# Shaping an antibody against a helix-turn-helix protein

A surface that mixes charged side chains, exposed backbone and small nonpolar patches poses a chemical problem: a binder must cover the nonpolar groups while compensating the polar ones for the water it displaces. The target here, a helix-turn-helix protein from Actinomycetes, presents such a surface to an antibody Fv. All structures are computed, and each reported effect rests on a model's assessment of the interface rather than on measurement.

Target sequence: MSLVDSIKAAQLPPPAVRRRIRTDARVSLADLAAELQVSPVTVHRWERGIVAPRRERAIAYRDLLEALRDAAA

Starting antibody: VH: QVQLVQSGAEVKKPGASVKVSCKASGYTFTKYAINWVRQAPRQGLEWMGMIGLLYGEARYAQKFKDRVTMTRDTSTSTVYMELSSLRSEDTAVYYCARNYGSVDSTAFEYWGQGTLVTVSS VL: DIVMTQTPLSLSVTPGQPASISCRSSESLYVPDLPPQLYWYLHKPGQPPQLLIYLGSKRFSGVPDRFSGSGSGTDFTLKISRVEAEDVGVYYCMQGFGIPYTFGGGTKVEIK

In silico complex, binder last:
């Protein structure tokens, strides 16, 4: 696991911000989960801060949230 | 208005493949995942898998994982499901279904009309 | 995989009488702060399935108020307060809690 991957994973926004980005973009749990190949409940747990995404998933999740925020701009 | 229009009925021999199309219109194609659900004669509904249309990532039920491929073509707003190594028990009506866009939901709101695939010798 | 068990397999109902369909999951669908990922569909011959109830108890747009969903954890119920001729078909529950999504075996509702 690279230093760059660790830095990218640490750039994941806080749980409440993750939910806001998704809901502002009008994306369902199911649709976001499909893009990340996880269950909808896993996305819910990430948004509540109950479970942290693993490093590789955290990077994909961050990238997707950035794309949603940029599309809403 | 949202529409999912599927390709027509197909008759196949065992061992062949079938590729069913699902053309979407009336909404932002890449915003919603597409699920595939089938129903064999006198059987219940069976979820086969789904494809996220932004990145094109698919996830399959374990039962079909080795025989199914789901793809999409964003230029034509079309999703494809290909099932290979067909057997007689694959005779079914195949549906594409789009997720309901409610924030905390995993429901299927819009369904294609269904595609009958008949596998017979 | 989460197994969804529906009972009864079929119902024959006098018009205007109530009907009740049970759906039981092999695992709890309870998650704190998330409505149950439990859905009800009606499948009429010659038509695609149609969504009736989402998130355990919420009626989908255009669904008459004679349909109601309830339950939590592993046990869920669909009730039709007064069955009408247009309600004939096969009812399926579905869980969207885990992958793969799974349906119950179906409950056929007929008019006597």
């Amino acid at each position: 696991m690279s230093l760059v991957d660790s830095i990218k994973a640490a750039q994941l926004p806080p749980p409440a911000v993750r939910r806001r980005i998704r809901t502002d973009a009008r994306v369902s749990l199911a649709d976001l989960a499909a893009e990340l190949q996880v269950s909808p409940v896993t996305v819910h747990r990430w948004e509540r801060g109950i479970v942290a995404p693993r490093r590789e998933r955290a990077i994909a999740y961050r990238d997707l949230l950035e794309a949603l925020r940029d599309a809403a701009a | 208005q949202v529409q999912l229009v599927q390709s027509g009925a197909e008759v196949k021999k065992p061992g062949a493949s079938v590729k069913v199309s699902c053309k979407a219109s009336g909404y932002t194609f890449t915003k919603y995942a597409i699920n595939w659900v089938r129903q064999a004669p006198r059987q219940g509904l069976e979820w086969m898998g789904m494809i996220g249309l932004l990145y094109g990532e698919a996830r399959y039920a374990q039962k079909f994982k080795d025989r199914v491929t789901m793809t999409r073509d964003t230029s034509t707003s079309t999703v494809y499901m290909e099932l290979s190594s067909l057997r007689s028990e694959d005779t079914a009506v195949y549906y594409c279904a789009r997720n309901y866009g409610s924030v905390d939901s995993t429901a299927f709101e819009y369904w294609g009309q269904g595609t009958l695939v008949t596998v017979s010798s | 995989d989460i197994v969804m068990t529906q009972t009864p397999l079929s119902l024959s109902v006098t018009p205007g009488q109530p009907a009740s369909i049970s759906c039981r999951s092999s695992e709890s669908l309870y998650v704190p702060d998330l409505p149950p990922q439990l859905y009800w569909y009606l499948h009429k011959p010659g038509q695609p399935p149609q969504l009736l109830i989402y998130l355990g108890s919420k009626r989908f747009s255009g669904v008459p108020d004679r349909f109601s969903g309830s339950g939590s954890g592993t046990d869920f119920t669909l009730k039709i307060s007064r069955v009408e001729a247009e309600d004939v078909g096969v009812y399926y529950c579905m869980q969207g809690f885990g992958i793969p999504y799974t349906f119950g075996g179906g409950t056929k509702v007929e008019i006597k």

The prefixes H: and L: mark the antibody's heavy and light chains, and unprefixed residues belong to the target. Numbering is sequential along each chain. Each round mutates the reference, meaning the best design so far.

## 1. H:Tyr32 and H:Glu57

With leucine in place of H:Tyr32 and serine in place of H:Glu57, the binder is predicted to roughly match the reference. Leucine rests against Asp31 as tyrosine does. Serine keeps the Gln37 contact, touches Glu35 and hydrogen-bonds to its backbone, while H:Leu54 loses its packing there. These changes may offset one another, and neither mutation is kept.

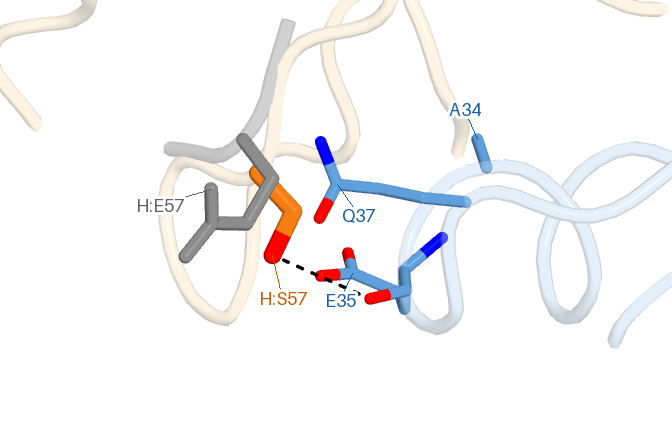
Serine in place of H:Glu57 near Ala34, Glu35 and Gln37, with the old side chain gray, the new one orange and target residues blue. Only one of the repeated predictions is pictured each time, with dashes for its possible hydrogen bonds; the text goes by what most predictions agree on, which may be fewer bonds.

## 2. H:Ser102 and L:Ile99

The predicted effect of asparagine in place of H:Ser102 and leucine in place of L:Ile99 is to improve binding. Like their predecessors, asparagine only grazes Ser28 and leucine lies against Ser39. Elsewhere, L:Val31 gains contact with His44, while H:Arg59 loses its packing against Gln37 and H:Asp104 its salt bridge to Arg22. The contacts do not clearly explain the gain, but this variant becomes the reference.

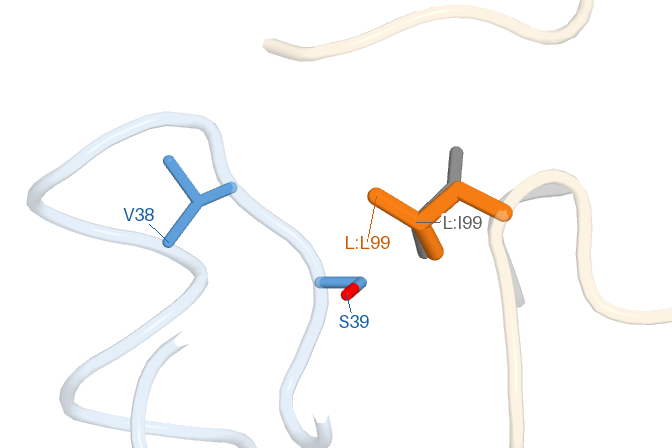
Leucine in place of L:Ile99, beside Val38 and Ser39.

## 3. H:Gly101 and H:Thr106

Introducing leucine in place of H:Gly101 and tryptophan in place of H:Thr106 is expected to impair binding severely. In the reference, glycine sits at the edge of Arg26 and Ser28, and threonine meets Ala30 and Pro40. The variant cannot be placed reliably on the target, perhaps because the larger side chains lack room, and is discarded.

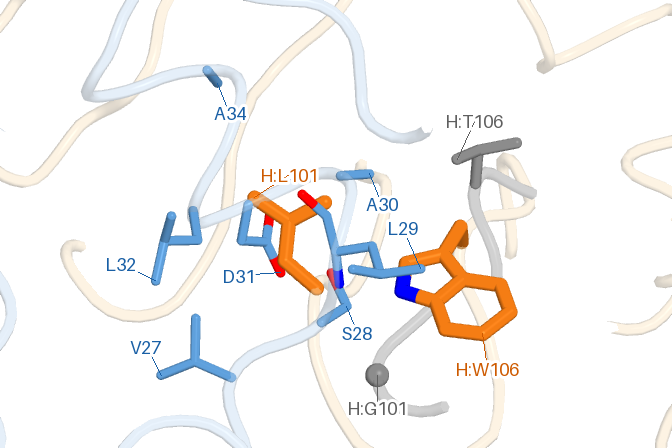
Leucine in place of H:Gly101 and tryptophan in place of H:Thr106, overlaid on the reference pose near Val27 through Leu32 and Ala34.

## 4. H:Leu54 and H:Gly101

With serine in place of H:Leu54 and threonine in place of H:Gly101, the modelled binder underperforms the reference. Serine preserves the Glu35 contacts, threonine only brushes Arg26, and L:Val31 loses His44. Reduced nonpolar surface or lost glycine flexibility could be responsible, and the reference stands.

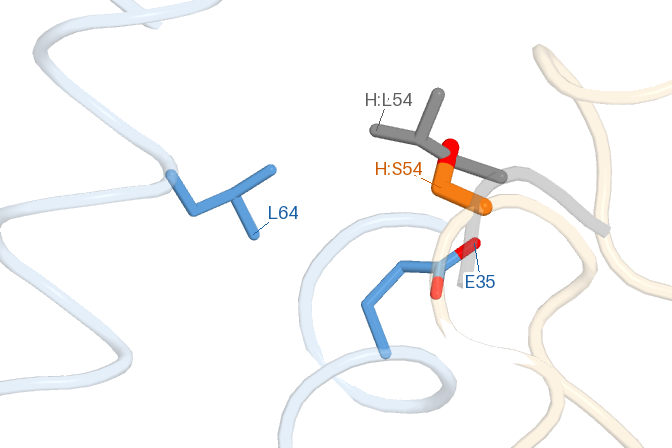
Serine in place of H:Leu54, with Glu35 and Leu64.

## 5. H:Leu54 and H:Val103

What phenylalanine in place of H:Leu54 and leucine in place of H:Val103 do to predicted binding is improve it. Phenylalanine retains the Glu35 contacts and extends to Leu64 and Ala67. Leucine adds Val27 to the packing against Thr23 and Arg26, while its backbone still bonds to Arg22 and Leu29.

H:Tyr55 also gains contact with Glu35 and hydrogen bonds to the backbone of Ala60 and Leu64, although L:Val31 loses His44. Both larger side chains plausibly bury more nonpolar surface, and they are carried forward together.

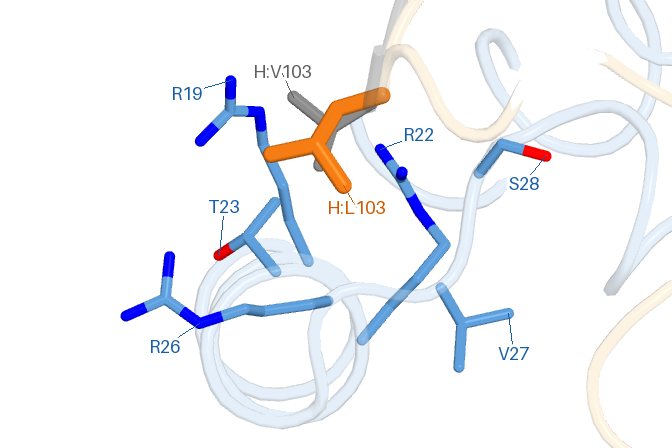
Leucine in place of H:Val103, among Arg22, Thr23, Arg26 and Val27.

## 6. H:Phe54, H:Glu57, H:Leu103 and H:Ala107

Combining leucine in place of H:Phe54, asparagine in place of H:Glu57, proline in place of H:Leu103 and glycine in place of H:Ala107 is predicted to impair binding. Leucine gives up Leu64 and Ala67, proline gives up Thr23, Arg26 and Val27, and H:Tyr55 loses its bonds to Ala60 and Leu64. Asparagine's new bond to the Glu35 backbone apparently cannot compensate, and position H:107 has no stable contact in either form. None is retained.

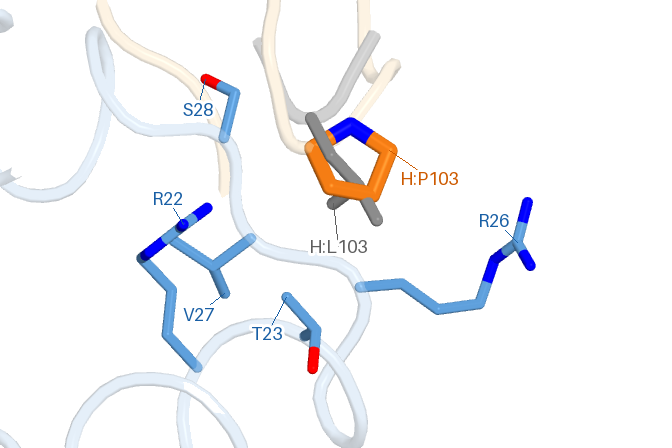
Proline in place of H:Leu103, near Arg22, Thr23, Arg26 and Val27.

## 7. H:Glu57 and L:Phe97

With asparagine in place of H:Glu57 and tyrosine in place of L:Phe97, computed binding is about level with the reference. Asparagine adds a hydrogen bond to the Glu35 backbone and tyrosine bonds to Arg45, while packing against Gln37 and Val41 persists. Such bonds may only repay the cost of displacing water. The reference is unchanged.

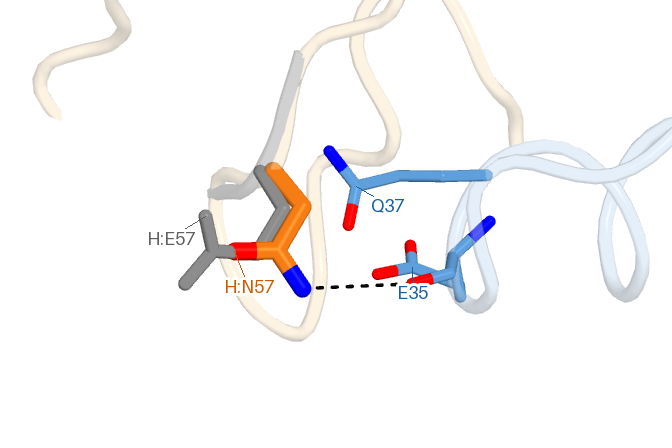
Asparagine in place of H:Glu57, beside Glu35 and Gln37.

## 8. H:Phe54 and L:Leu99

The modelled effect of asparagine in place of H:Phe54 and methionine in place of L:Leu99 is to reduce binding sharply. Asparagine gains a hydrogen bond to Glu35 but abandons Leu64 and Ala67, and H:Tyr55 again loses its bonds to that helix. Methionine keeps Ser39 but lacks the Val38 contact that leucine makes in the current reference. Lost nonpolar packing is a likely cause, and both mutations are dropped.

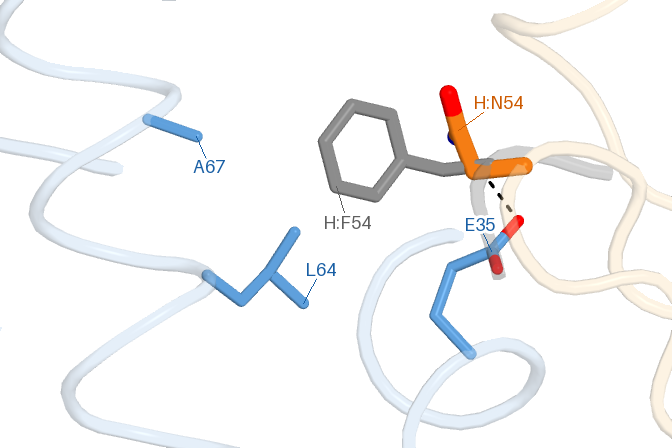
Asparagine in place of H:Phe54, with Glu35, Leu64 and Ala67.

## 9. H:Leu103 and L:Leu34

Putting glycine in place of H:Leu103 and isoleucine in place of L:Leu34 is expected to weaken binding greatly. The antibody sits differently: position H:103 leaves the stretch from Arg22 to Leu29 and bonds through its backbone to Arg45. Isoleucine keeps His44 but exchanges Leu29 for Pro40 and Val41. H:Leu103 may therefore help anchor the orientation, although this round does not isolate it. The reference stays.

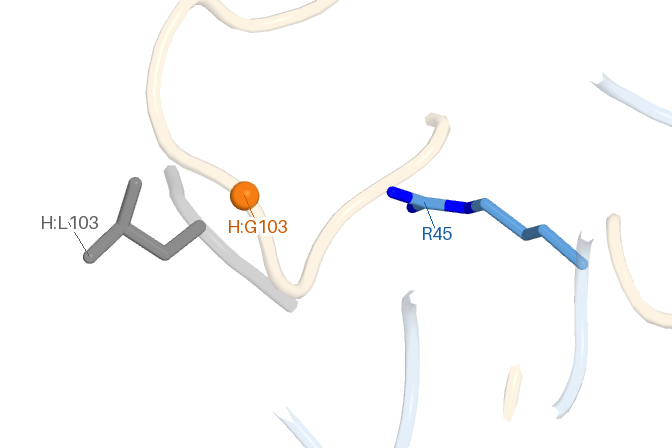
Glycine in place of H:Leu103 near Arg45, with the reference binder overlaid on the new pose.

## 10. H:Ala33, H:Arg59, H:Leu103 and L:Val31

With methionine in place of H:Ala33, lysine in place of H:Arg59, arginine in place of H:Leu103 and isoleucine in place of L:Val31, the binder is predicted to fall far below the reference. The original residues engage Asp31, Gln37, the Arg26 region and Val41, respectively. No dependable complex emerges, so repulsion of the new arginine by Arg22 and Arg26 is only a conjecture. The set is rejected.

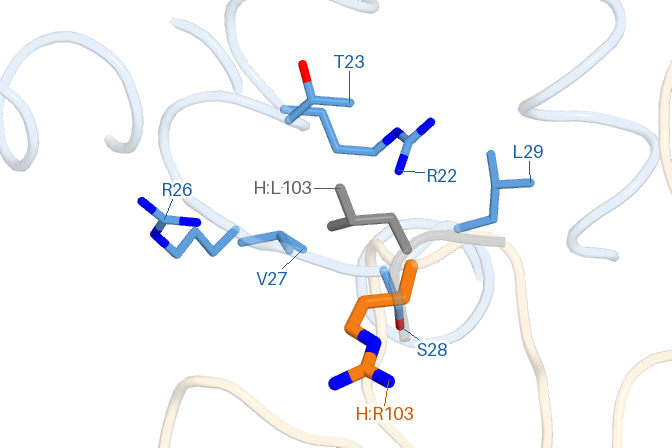
Arginine in place of H:Leu103, superimposed on the reference pose near Arg22, Thr23, Arg26 and Leu29.

## 11. H:Met50, H:Tyr100, L:Val31 and L:Gly96

What valine in place of H:Met50, leucine in place of H:Tyr100, tryptophan in place of L:Val31 and alanine in place of L:Gly96 do to computed binding is reduce it. Valine still meets Ala34, and positions H:100 and L:96 remain marginal. Tryptophan trades Val41 for His44, Arg45 and Ile50, while L:Leu34 shifts from Leu29 to Val41 and H:Thr106 loses Pro40. The bulky ring may disturb its neighbours. Nothing is carried forward.

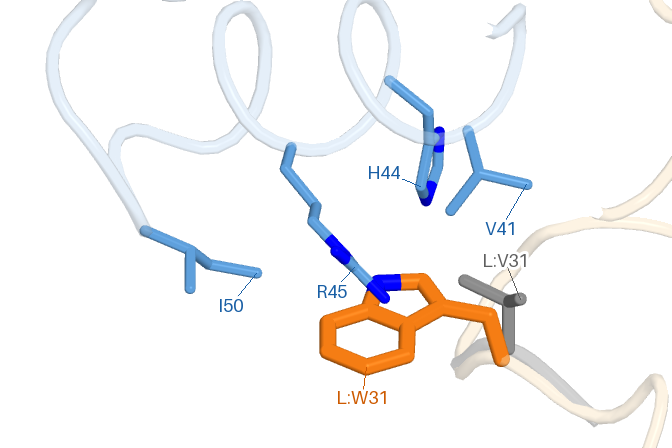
Tryptophan in place of L:Val31, with Val41, His44, Arg45 and Ile50.

## 12. H:Lys31 and L:Asp33

Using serine in place of H:Lys31 and lysine in place of L:Asp33 is predicted to impair binding severely. Serine loses the packing and hydrogen bonding with Arg26. On the light chain, the salt bridge to Arg48 gives way to neighbouring positive charges. Repulsion and lost contact could both contribute, and the reference is retained.

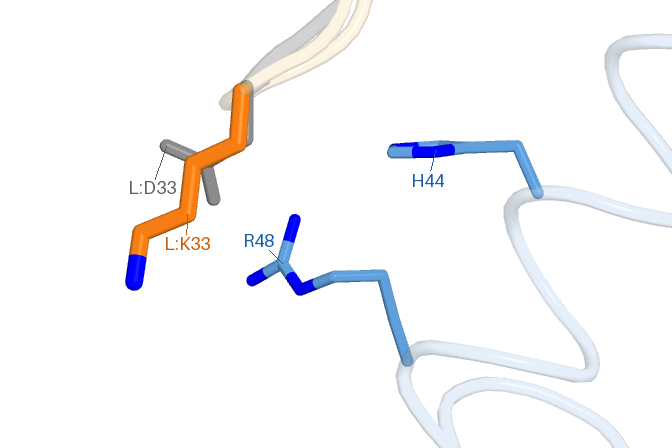
Lysine in place of L:Asp33, beside His44 and Arg48.

## 13. H:Gly52, H:Tyr100, L:Phe97 and L:Tyr101

With glutamate in place of H:Gly52, lysine in place of H:Tyr100, tyrosine in place of L:Phe97 and histidine in place of L:Tyr101, the modelled binder greatly underperforms the reference. Its placement is too uncertain to assign contacts. In the reference, H:Gly52 lies near Glu35, where an added acid might be repelled, and L:Tyr101 covers Pro40, which histidine might do less well. The variant is set aside.

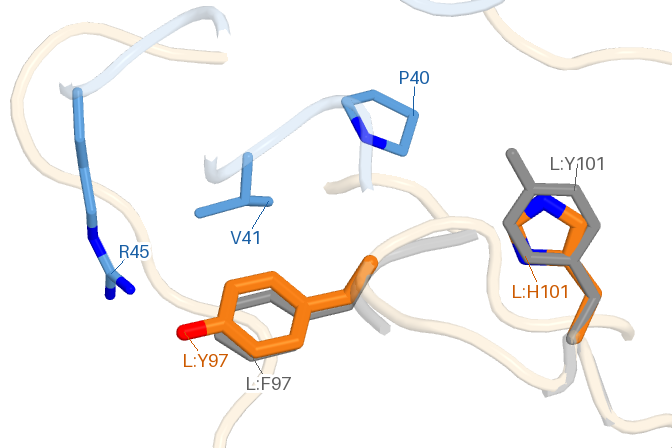
Tyrosine in place of L:Phe97 and histidine in place of L:Tyr101, overlaid on the reference pose near Pro40, Val41 and Arg45.

## 14. H:Glu57 and H:Leu103

The expected effect of threonine in place of H:Glu57 and valine in place of H:Leu103 is to reduce binding. Threonine adds hydrogen bonds to the backbone of Ala34 and Glu35, but valine no longer reaches Val27, which H:Lys31 now touches. Because mutations at H:57 appear in the neutral rounds 1 and 7, the shorter valine is the likelier cause. Neither mutation is kept.

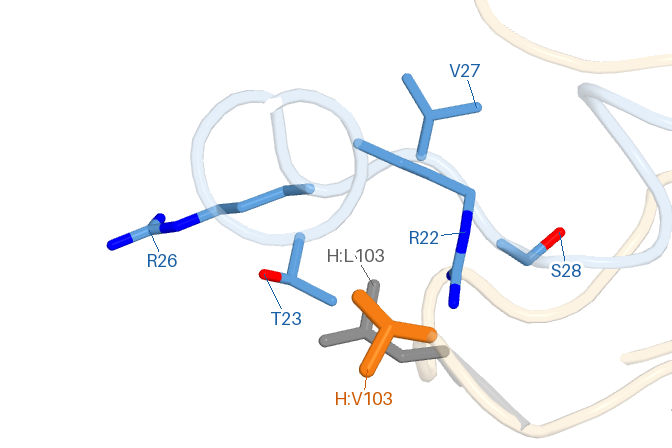
Valine in place of H:Leu103, near Arg22, Thr23, Arg26 and Val27.

## 15. H:Leu103 and L:Tyr101

Pairing tyrosine in place of H:Leu103 with leucine in place of L:Tyr101 is computed to weaken binding greatly. The new tyrosine preserves the backbone bonds and the packing against Thr23 and Arg26 but misses Val27. The new leucine loses Pro40 and finds no stable partner. Either loss could matter, and the reference stands.

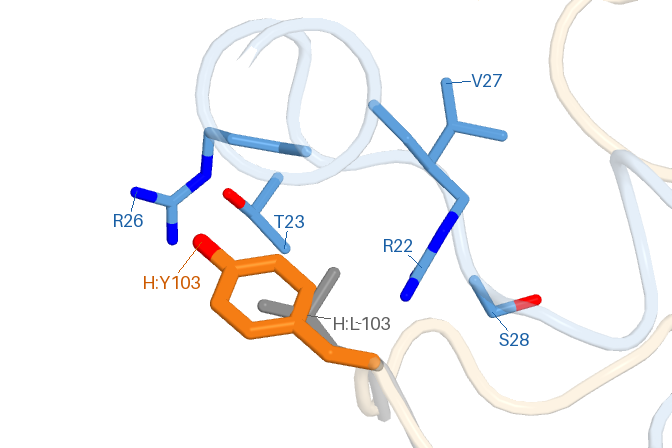
Tyrosine in place of H:Leu103, among Arg22, Thr23, Arg26 and Val27.

## 16. H:Tyr100, H:Thr106, L:Pro32 and L:Asp33

With serine in place of both H:Tyr100 and H:Thr106, glutamate in place of L:Pro32 and glycine in place of L:Asp33, the binder is predicted to outperform the reference. The backbone at L:32 now bonds to Arg48 as well as His44, and L:Val31 regains His44. However, the Arg48 salt bridge disappears, H:Ser106 only skims Ala30 and Pro40, and H:Ser100 loses a faint contact with Ser28. Replacing proline and adding glycine may let the light-chain loop settle more favourably, but the contacts alone do not explain the gain. All four mutations are kept.

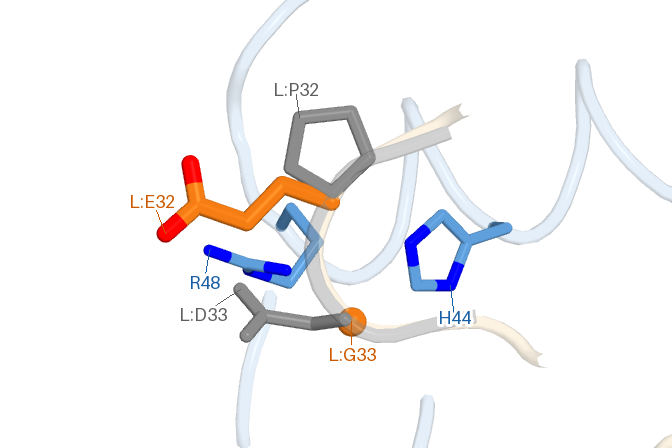
Glutamate in place of L:Pro32 and glycine in place of L:Asp33, beside His44 and Arg48.

## What the target asks of a binder

The best design combines the mutations of rounds 2, 5 and 16. Its interface is modelled with confidence, and its predicted binding is far better than that of the starting antibody.

Final antibody: VH: QVQLVQSGAEVKKPGASVKVSCKASGYTFTKYAINWVRQAPRQGLEWMGMIGLFYGEARYAQKFKDRVTMTRDTSTSTVYMELSSLRSEDTAVYYCARNSGNLDSSAFEYWGQGTLVTVSS VL: DIVMTQTPLSLSVTPGQPASISCRSSESLYVEGLPPQLYWYLHKPGQPPQLLIYLGSKRFSGVPDRFSGSGSGTDFTLKISRVEAEDVGVYYCMQGFGLPYTFGGGTKVEIK

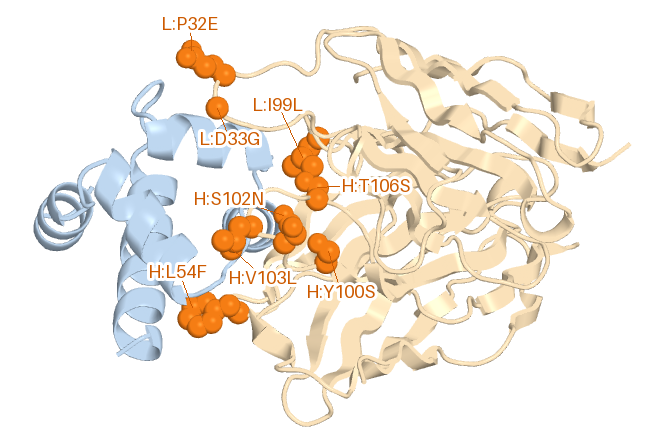
The final complex, with the target pale blue, the binder pale orange and side chains that differ from the start as orange spheres.

The predictions favour well-fitted nonpolar side chains, although no mutation is tested alone. On the heavy chain, they favour phenylalanine at H:54 against Leu64 and Ala67, supported by H:Tyr55, and leucine at H:103 against Thr23, Arg26 and Val27. On the light chain, L:Leu99, L:Tyr101, L:Phe97 and L:Val31 cover Val38 through Val41, while L:Leu34 spans Leu29 and His44. Hydrogen bonds persist around this packing, from H:Ala33 and H:Asn99 to Asp31, from the backbone of H:53 to H:55 to Glu35, and from H:Arg59 to Gln37.

Extra hydrogen bonds at H:57 or L:97 bring no evident predicted benefit, and the Arg48 salt bridge appears dispensable when the surrounding loop also changes. The predictions argue against small polar residues at H:54, departures from leucine at H:103 or tyrosine at L:101, added bulk at H:101 and H:106, and a positive charge facing Arg48.